Substitutions in a nanobody designed against TusA

The target is the sulfur carrier protein TusA from Gilliamella: MKADKELNTTGLRCPEPIMMVRKTMRELAVGQVLLVIADDLATTRDIPSFCRHMDHELLSSQIECPPFYYWIKKMH

The starting nanobody is: QVQLQESGGGLVQPGGSLRLSCAASGSTSSILLRGWYRQPPGKQREWVATILALGTIIYADSVKGRFAISRDNAKNTVYLQMNDLKPEDTAVYYCNAKSVTSGSWGQGTQVTVSS

Co-folded model of the target and the binder:
């Protein structure tokens, strides 16, 4: 489950991190994995919601403490 | 399971340097990232630095330019070179590894910066 692309959104606040995630996911091929790094607490809700809405798979996350890490697989 | 062992802590004067090591053993092929955290006396654990699988490195603002994270994949070891140490860097330093199913923490190594 290595990432094919890494996106660093630390220092950014809602809505910027989720907007960057949405844009970056459009650039990926189906089956590719994006690693998102964030420090905005809003991403702990927004990224799982984005994955559910867009039907992408959130493979793993680490959100115990900042920075937060999200591995997202593009499903279609 | 991944086991982590820190070493290299100690007592140093302000302006001094230390190099911490974190050796990983067990199911190390599943590790996605490695990092360093610290817990200053009476405070919550705080992030210091991370090295990602592709080699991207990120630092907390408080340590940029003074600390350097690196790794030796042949030894499954991550290092934290700490330069220009200050009294506020005094803490127990923990290494961390995130795998697919879980995160692992070392037992910690004490770093004390005191004149």
């Amino acid at each position: 489950m290595k990432a094919d692309k890494e996106l660093n959104t630390t220092g950014l606040r809602c809505p910027e991190p989720i907007m960057m995630v949405r844009k970056t996911m459009r650039e990926l091929a189906v089956g590719q994995v994006l690693l998102v790094i964030a420090d905005d607490l809003a991403t702990t809700r927004d990224i799982p919601s984005f994955c559910r809405h867009m039907d992408h798979e959130l493979l793993s996350s680490q959100i115990e403490c900042p920075p937060f890490y999200y591995w997202i697989k593009k499903m279609h | 399971q991944v086991q982590l062992q820190e070493s290299g802590g100690g007592l140093v004067q302000p302006g001094g340097s230390l190099r911490l090591s974190c050796a990983a053993s067990g199911s190390t092929s599943s590790i996605l990232l490695r990092g360093w955290y610290r817990q200053p006396p009476g405070k919550q654990r705080e992030w210091v630095a991370t090295i990602l699988a592709l080699g991207t490195i990120i630092y907390a603002d408080s340590v940029k330019g003074r600390f350097a994270i690196s790794r030796d994949n042949a030894k499954n070891t991550v290092y934290l070179q700490m330069n220009d140490l200050k009294p506020e860097d005094t803490a127990v330093y923990y290494c961390n590894a995130k795998s697919v199913t879980s995160g692992s923490w070392g037992q910690g190594t004490q770093v004390t910066v005191s004149s």

Nothing here is measured, so every structure and every effect on binding is a prediction. Residues are numbered sequentially along each chain, not by an antibody scheme.

The site is mainly a face of the target's strands, with exposed hydrophobic residues Leu35, Ile37, Tyr69 and Trp71 flanked by polar ones such as Glu6 and Ser60. The nanobody's CDR1 lies against Tyr69, Trp71 and Met1, CDR2 runs from Tyr69 to Glu6, and CDR3 reaches Ser60 and Trp71. Its framework residues Tyr37 and Trp47 meet the target loop at Cys65 and Pro67. Each step makes one substitution in the baseline, meaning the best design so far.

Step 1, T50K in CDR2, is predicted to weaken binding greatly. The nanobody's Thr50 both packs against and hydrogen bonds to the target's Tyr69, whereas the lysine variant has no reliable pose. A long, charged side chain probably fits poorly where a short hydroxyl-bearing one meets the ring.

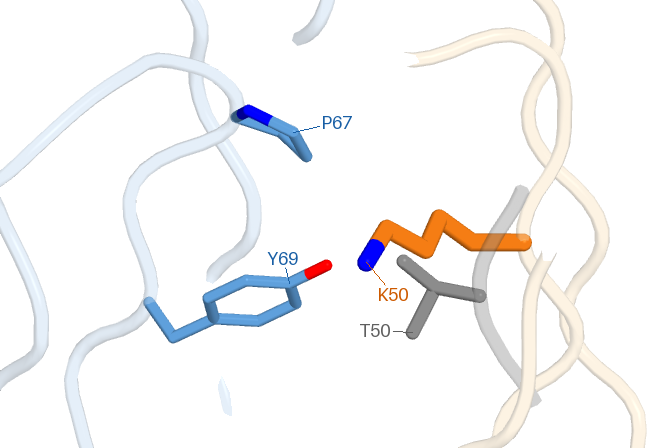
T50K, with the old side chain in gray, the new one in orange and target residues Pro67 and Tyr69 in blue. The close-ups each come from a single predicted structure, whose polar contacts are dashed; the text follows the consensus of the predictions, so the two can differ.

Step 2, L52Y, gives a large predicted loss. Leu52 of CDR2 nestles among the target's Glu6, Leu35, Ile37 and Tyr69. With tyrosine the complex cannot be placed confidently, perhaps because a rigid ring needs more room than these neighbors leave.

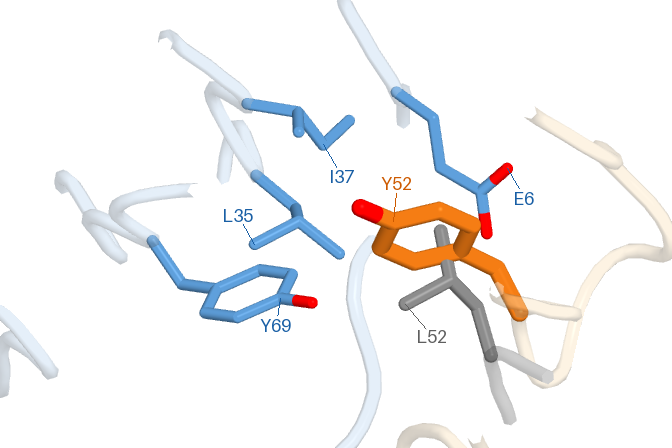
L52Y with target residues Glu6, Leu35, Ile37 and Tyr69.

In step 3, L52W is predicted to bind far worse than the baseline. Leucine's packing again gives way to an uncertain pose. Tryptophan is hydrophobic enough for the target's Leu35 and Ile37, so its bulk is the likelier problem.

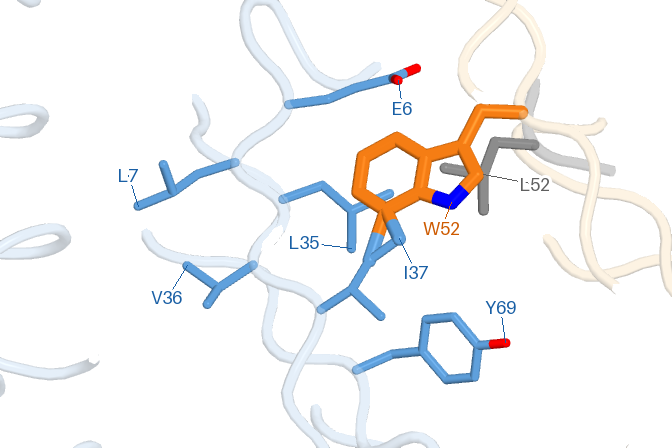
L52W with the surrounding target residues, including Glu6, Leu35, Ile37 and Tyr69.

Step 4, K98F in CDR3, leaves predicted binding about the same. Lys98 hydrogen bonds to the target's Ser60 and the backbone of Ser61, and lies against Trp71. Phenylalanine packs on Gln62 instead. The new contact may offset those lost, or exposed hydrogen bonds may be worth little in competition with water. Lysine stays.

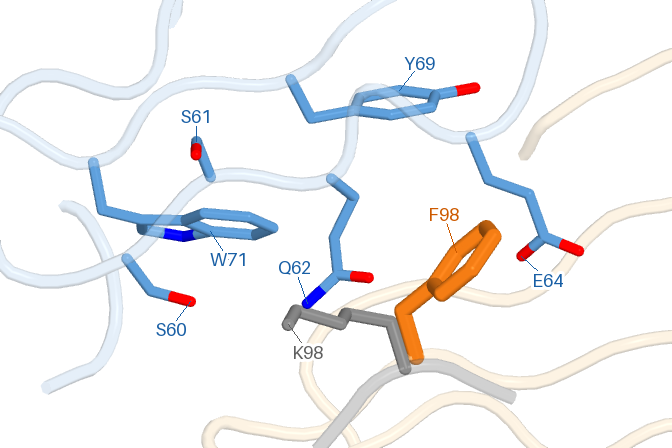
K98F with target residues including Ser60, Ser61, Gln62 and Trp71.

Step 5, L52S, makes no appreciable difference to predicted binding. Serine gives up leucine's hydrophobic packing but hydrogen bonds to the target's Glu6. This suggests that position 52 is more sensitive to size than to polarity. The baseline keeps leucine.

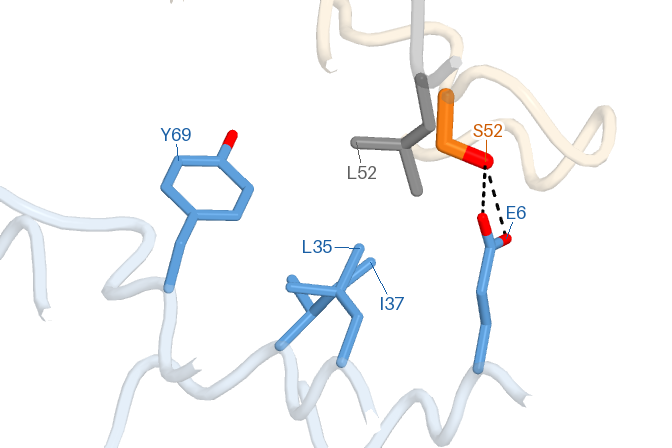
L52S with target residues Glu6, Leu35, Ile37 and Tyr69.

Step 6, L54F, is predicted to weaken binding. Leu54 in CDR2 rests on the target's Glu6, while phenylalanine lies against Lys2 and Ala3. The N-terminal end of the target may be a looser surface to pack on, and the substitution is dropped.

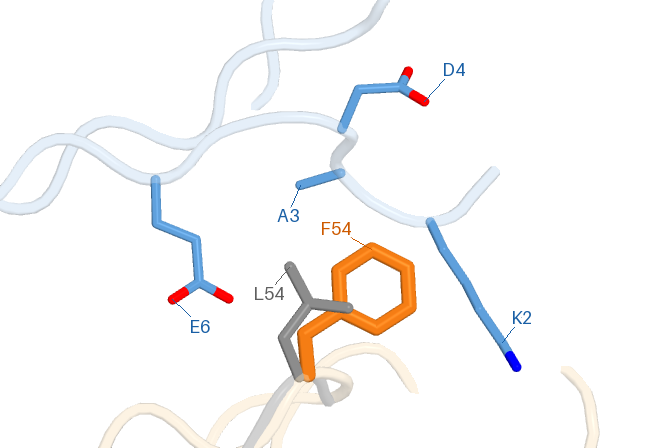
L54F with target residues Lys2, Ala3, Asp4 and Glu6.

In step 7, L52R is predicted to destabilize the complex severely. Arginine could in principle pair with the target's Glu6, but no trustworthy pose emerges to replace leucine's packing. Like the aromatics, it is probably too big, and it also brings charge next to Leu35 and Ile37.

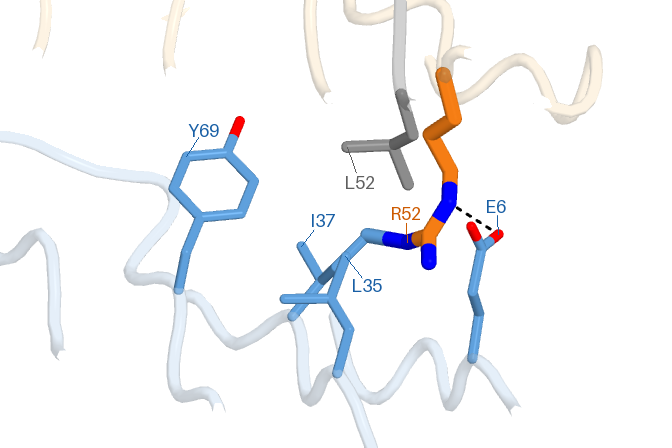
L52R with target residues Glu6, Leu35, Ile37 and Tyr69.

Step 8, T56Y in CDR2, is a predicted loss. Thr56 hydrogen bonds to the target's Glu6, and the tyrosine variant's pose is too uncertain to read contacts from. Tyrosine also has a hydroxyl, but carries it much farther from the backbone, where it presumably cannot make the same bond.

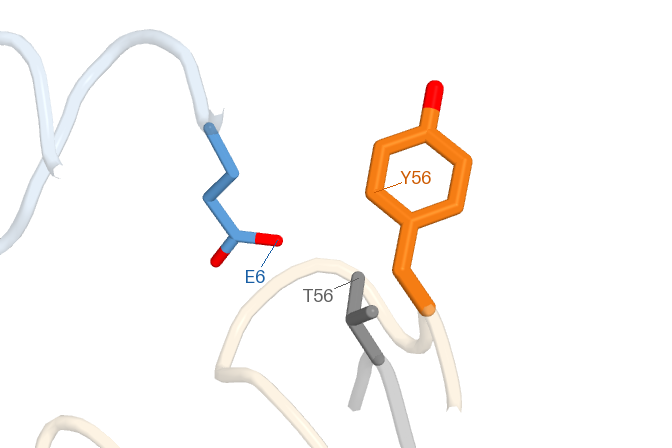
T56Y with the target's Glu6.

Step 9, G103S in CDR3, is predicted to strengthen binding. Gly103 has no consistent contact with the target, whereas serine hydrogen bonds to Gln62. The nanobody's Lys98 also gains packing on the target's Tyr69. A small hydroxyl suits a glutamine amide, and replacing glycine may steady the loop as well. G103S joins the baseline.

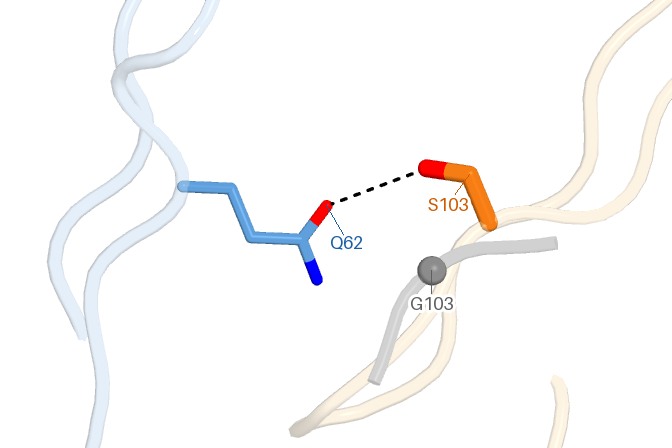
G103S with the target's Gln62.

Step 10, T50W, is predicted to bind much worse. Tryptophan packs on the target's Pro67 and Tyr69 but loses threonine's hydrogen bond to Tyr69. Elsewhere in CDR2, Leu52 leaves the target's Leu35, Ile58 leaves Ile37, and Thr56 loses a backbone hydrogen bond to Glu6. The ring seems to prop the loop away from the target, and together with the lysine result this points to little spare room at position 50.

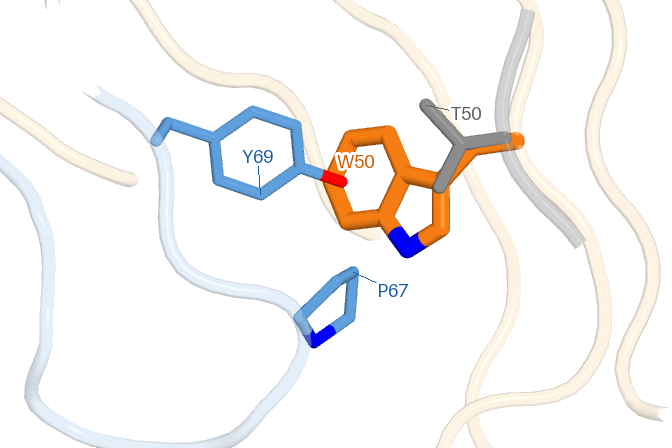
T50W with target residues Pro67 and Tyr69.

Step 11, I58T in CDR2, brings a large predicted gain. Ile58 packs on the target's Asn8, Thr10 and Ile37. Threonine still touches Asn8 and Ile37 but now hydrogen bonds to Thr10, and the nanobody's Thr50 gains contact with Ile37. Threonine keeps isoleucine's branched shape while adding a hydroxyl, which plausibly suits this partly polar patch. It is carried forward alongside G103S.

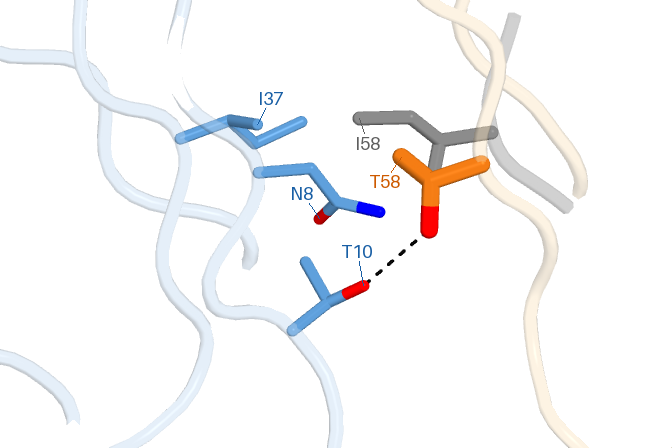
I58T with target residues Asn8, Thr10 and Ile37.

In step 12, G55P is predicted to destabilize the complex greatly. Gly55 only grazes the target's Glu6, and the proline variant has no dependable pose, so lost contacts do not explain the result. Glycine can adopt backbone angles that proline cannot, and the CDR2 turn may need them to present its neighbors to Glu6.

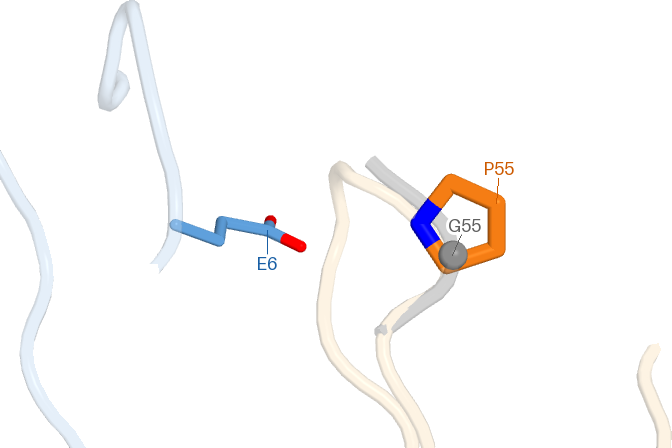
G55P laid onto the earlier design's pose, with the target's Glu6.

Step 13, L32A in CDR1, is predicted to stabilize the complex. Leucine and alanine both pack on the target's Trp71. With alanine, the nanobody's Val100 reaches Trp71 too, although Thr58 loses touch with Ile37. The smaller side chain may let CDR3 settle closer to the indole ring. L32A becomes part of the baseline.

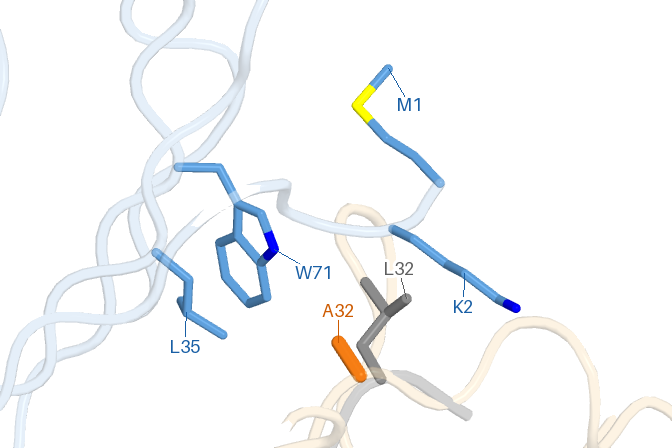
L32A with target residues Met1, Lys2, Leu35 and Trp71.

Step 14, A32F, is a large predicted loss. Phenylalanine extends alanine's contact with the target's Trp71 to Leu35, Gln62 and Tyr69. However, the nanobody's Leu33 loses its packing on Trp71, Thr50 on Tyr69, and Lys98 on Gln62. The ring appears to make its contacts at the expense of all three CDRs, so alanine stays.

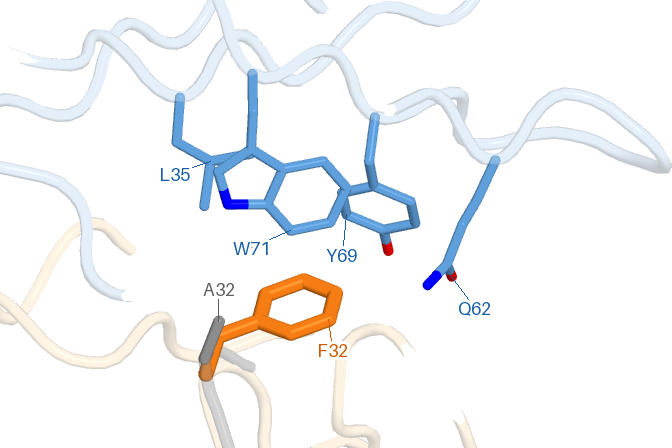
A32F with target residues Leu35, Gln62, Tyr69 and Trp71.

Step 15, S102T in CDR3, has essentially no predicted effect. Ser102 only brushes the target's Gln62, and the threonine variant forms a backbone hydrogen bond to it. That bond brings no clear benefit, and serine is retained.

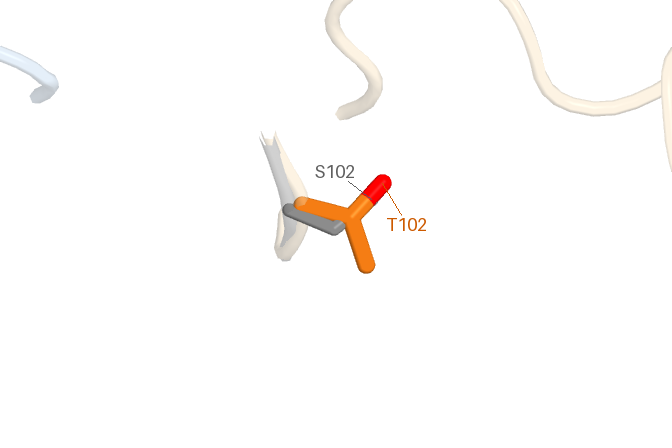
S102T, with no target residue close enough to be drawn.

With S102A in step 16, predicted binding is about unchanged. Alanine, like serine, makes only glancing contact with the target's Gln62. The hydroxyl at this position seems dispensable, and the baseline stands.

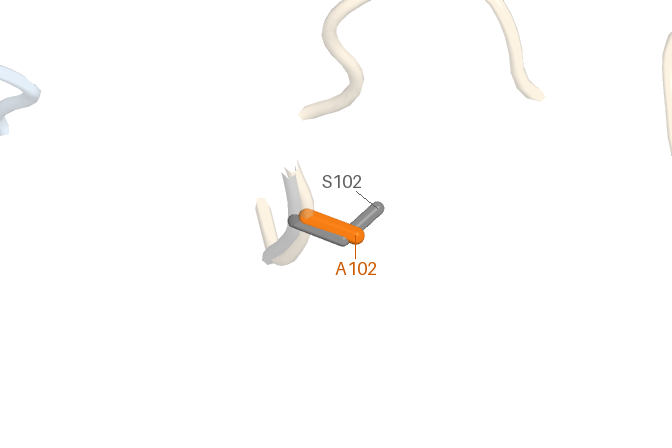
S102A, with no target residue close enough to be drawn.

The best design carries L32A, I58T and G103S. It has a confidently modelled interface and is predicted to bind far better than the starting nanobody. Its sequence is: QVQLQESGGGLVQPGGSLRLSCAASGSTSSIALRGWYRQPPGKQREWVATILALGTITYADSVKGRFAISRDNAKNTVYLQMNDLKPEDTAVYYCNAKSVTSSSWGQGTQVTVSS

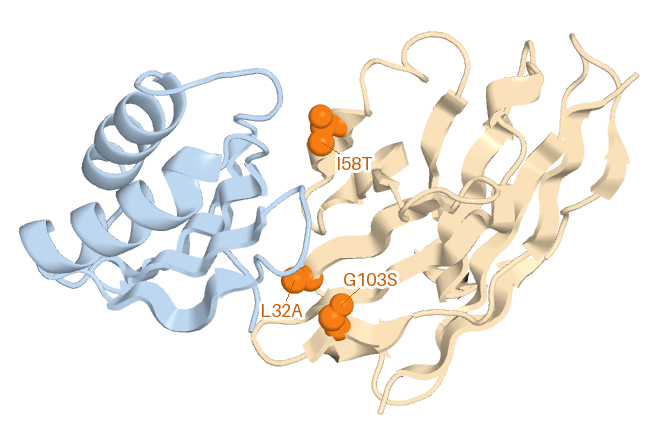
The final complex, with the target in pale blue, the nanobody in pale orange and the side chains that differ from the start as orange spheres.

Against this target, the predictions favor compact side chains over the hydrophobic center. The nanobody's Ala32, Leu33 and Val100 share the target's Trp71, with position 32 best kept small. Thr50 packs on Ile37 and Tyr69 and hydrogen bonds to the latter, Leu52 covers Leu35 although serine does about as well, and framework Trp47 rests on Pro67.

Around the rim, the predictions favor short hydroxyl side chains on the nanobody: Thr56 for the target's Glu6, Thr58 for Thr10, and Ser103 for Gln62. Backbone hydrogen bonds add to these, from the nanobody's Ala53, Leu54 and Thr56 to Glu6, and from Ser99 and Val100 to Gln62. Positions 98 and 102 tolerate the alternatives tried. What the predictions disfavor is an aromatic ring at 32, 50, 52, 54 or 56, a long basic side chain at 50 or 52, and proline in place of Gly55.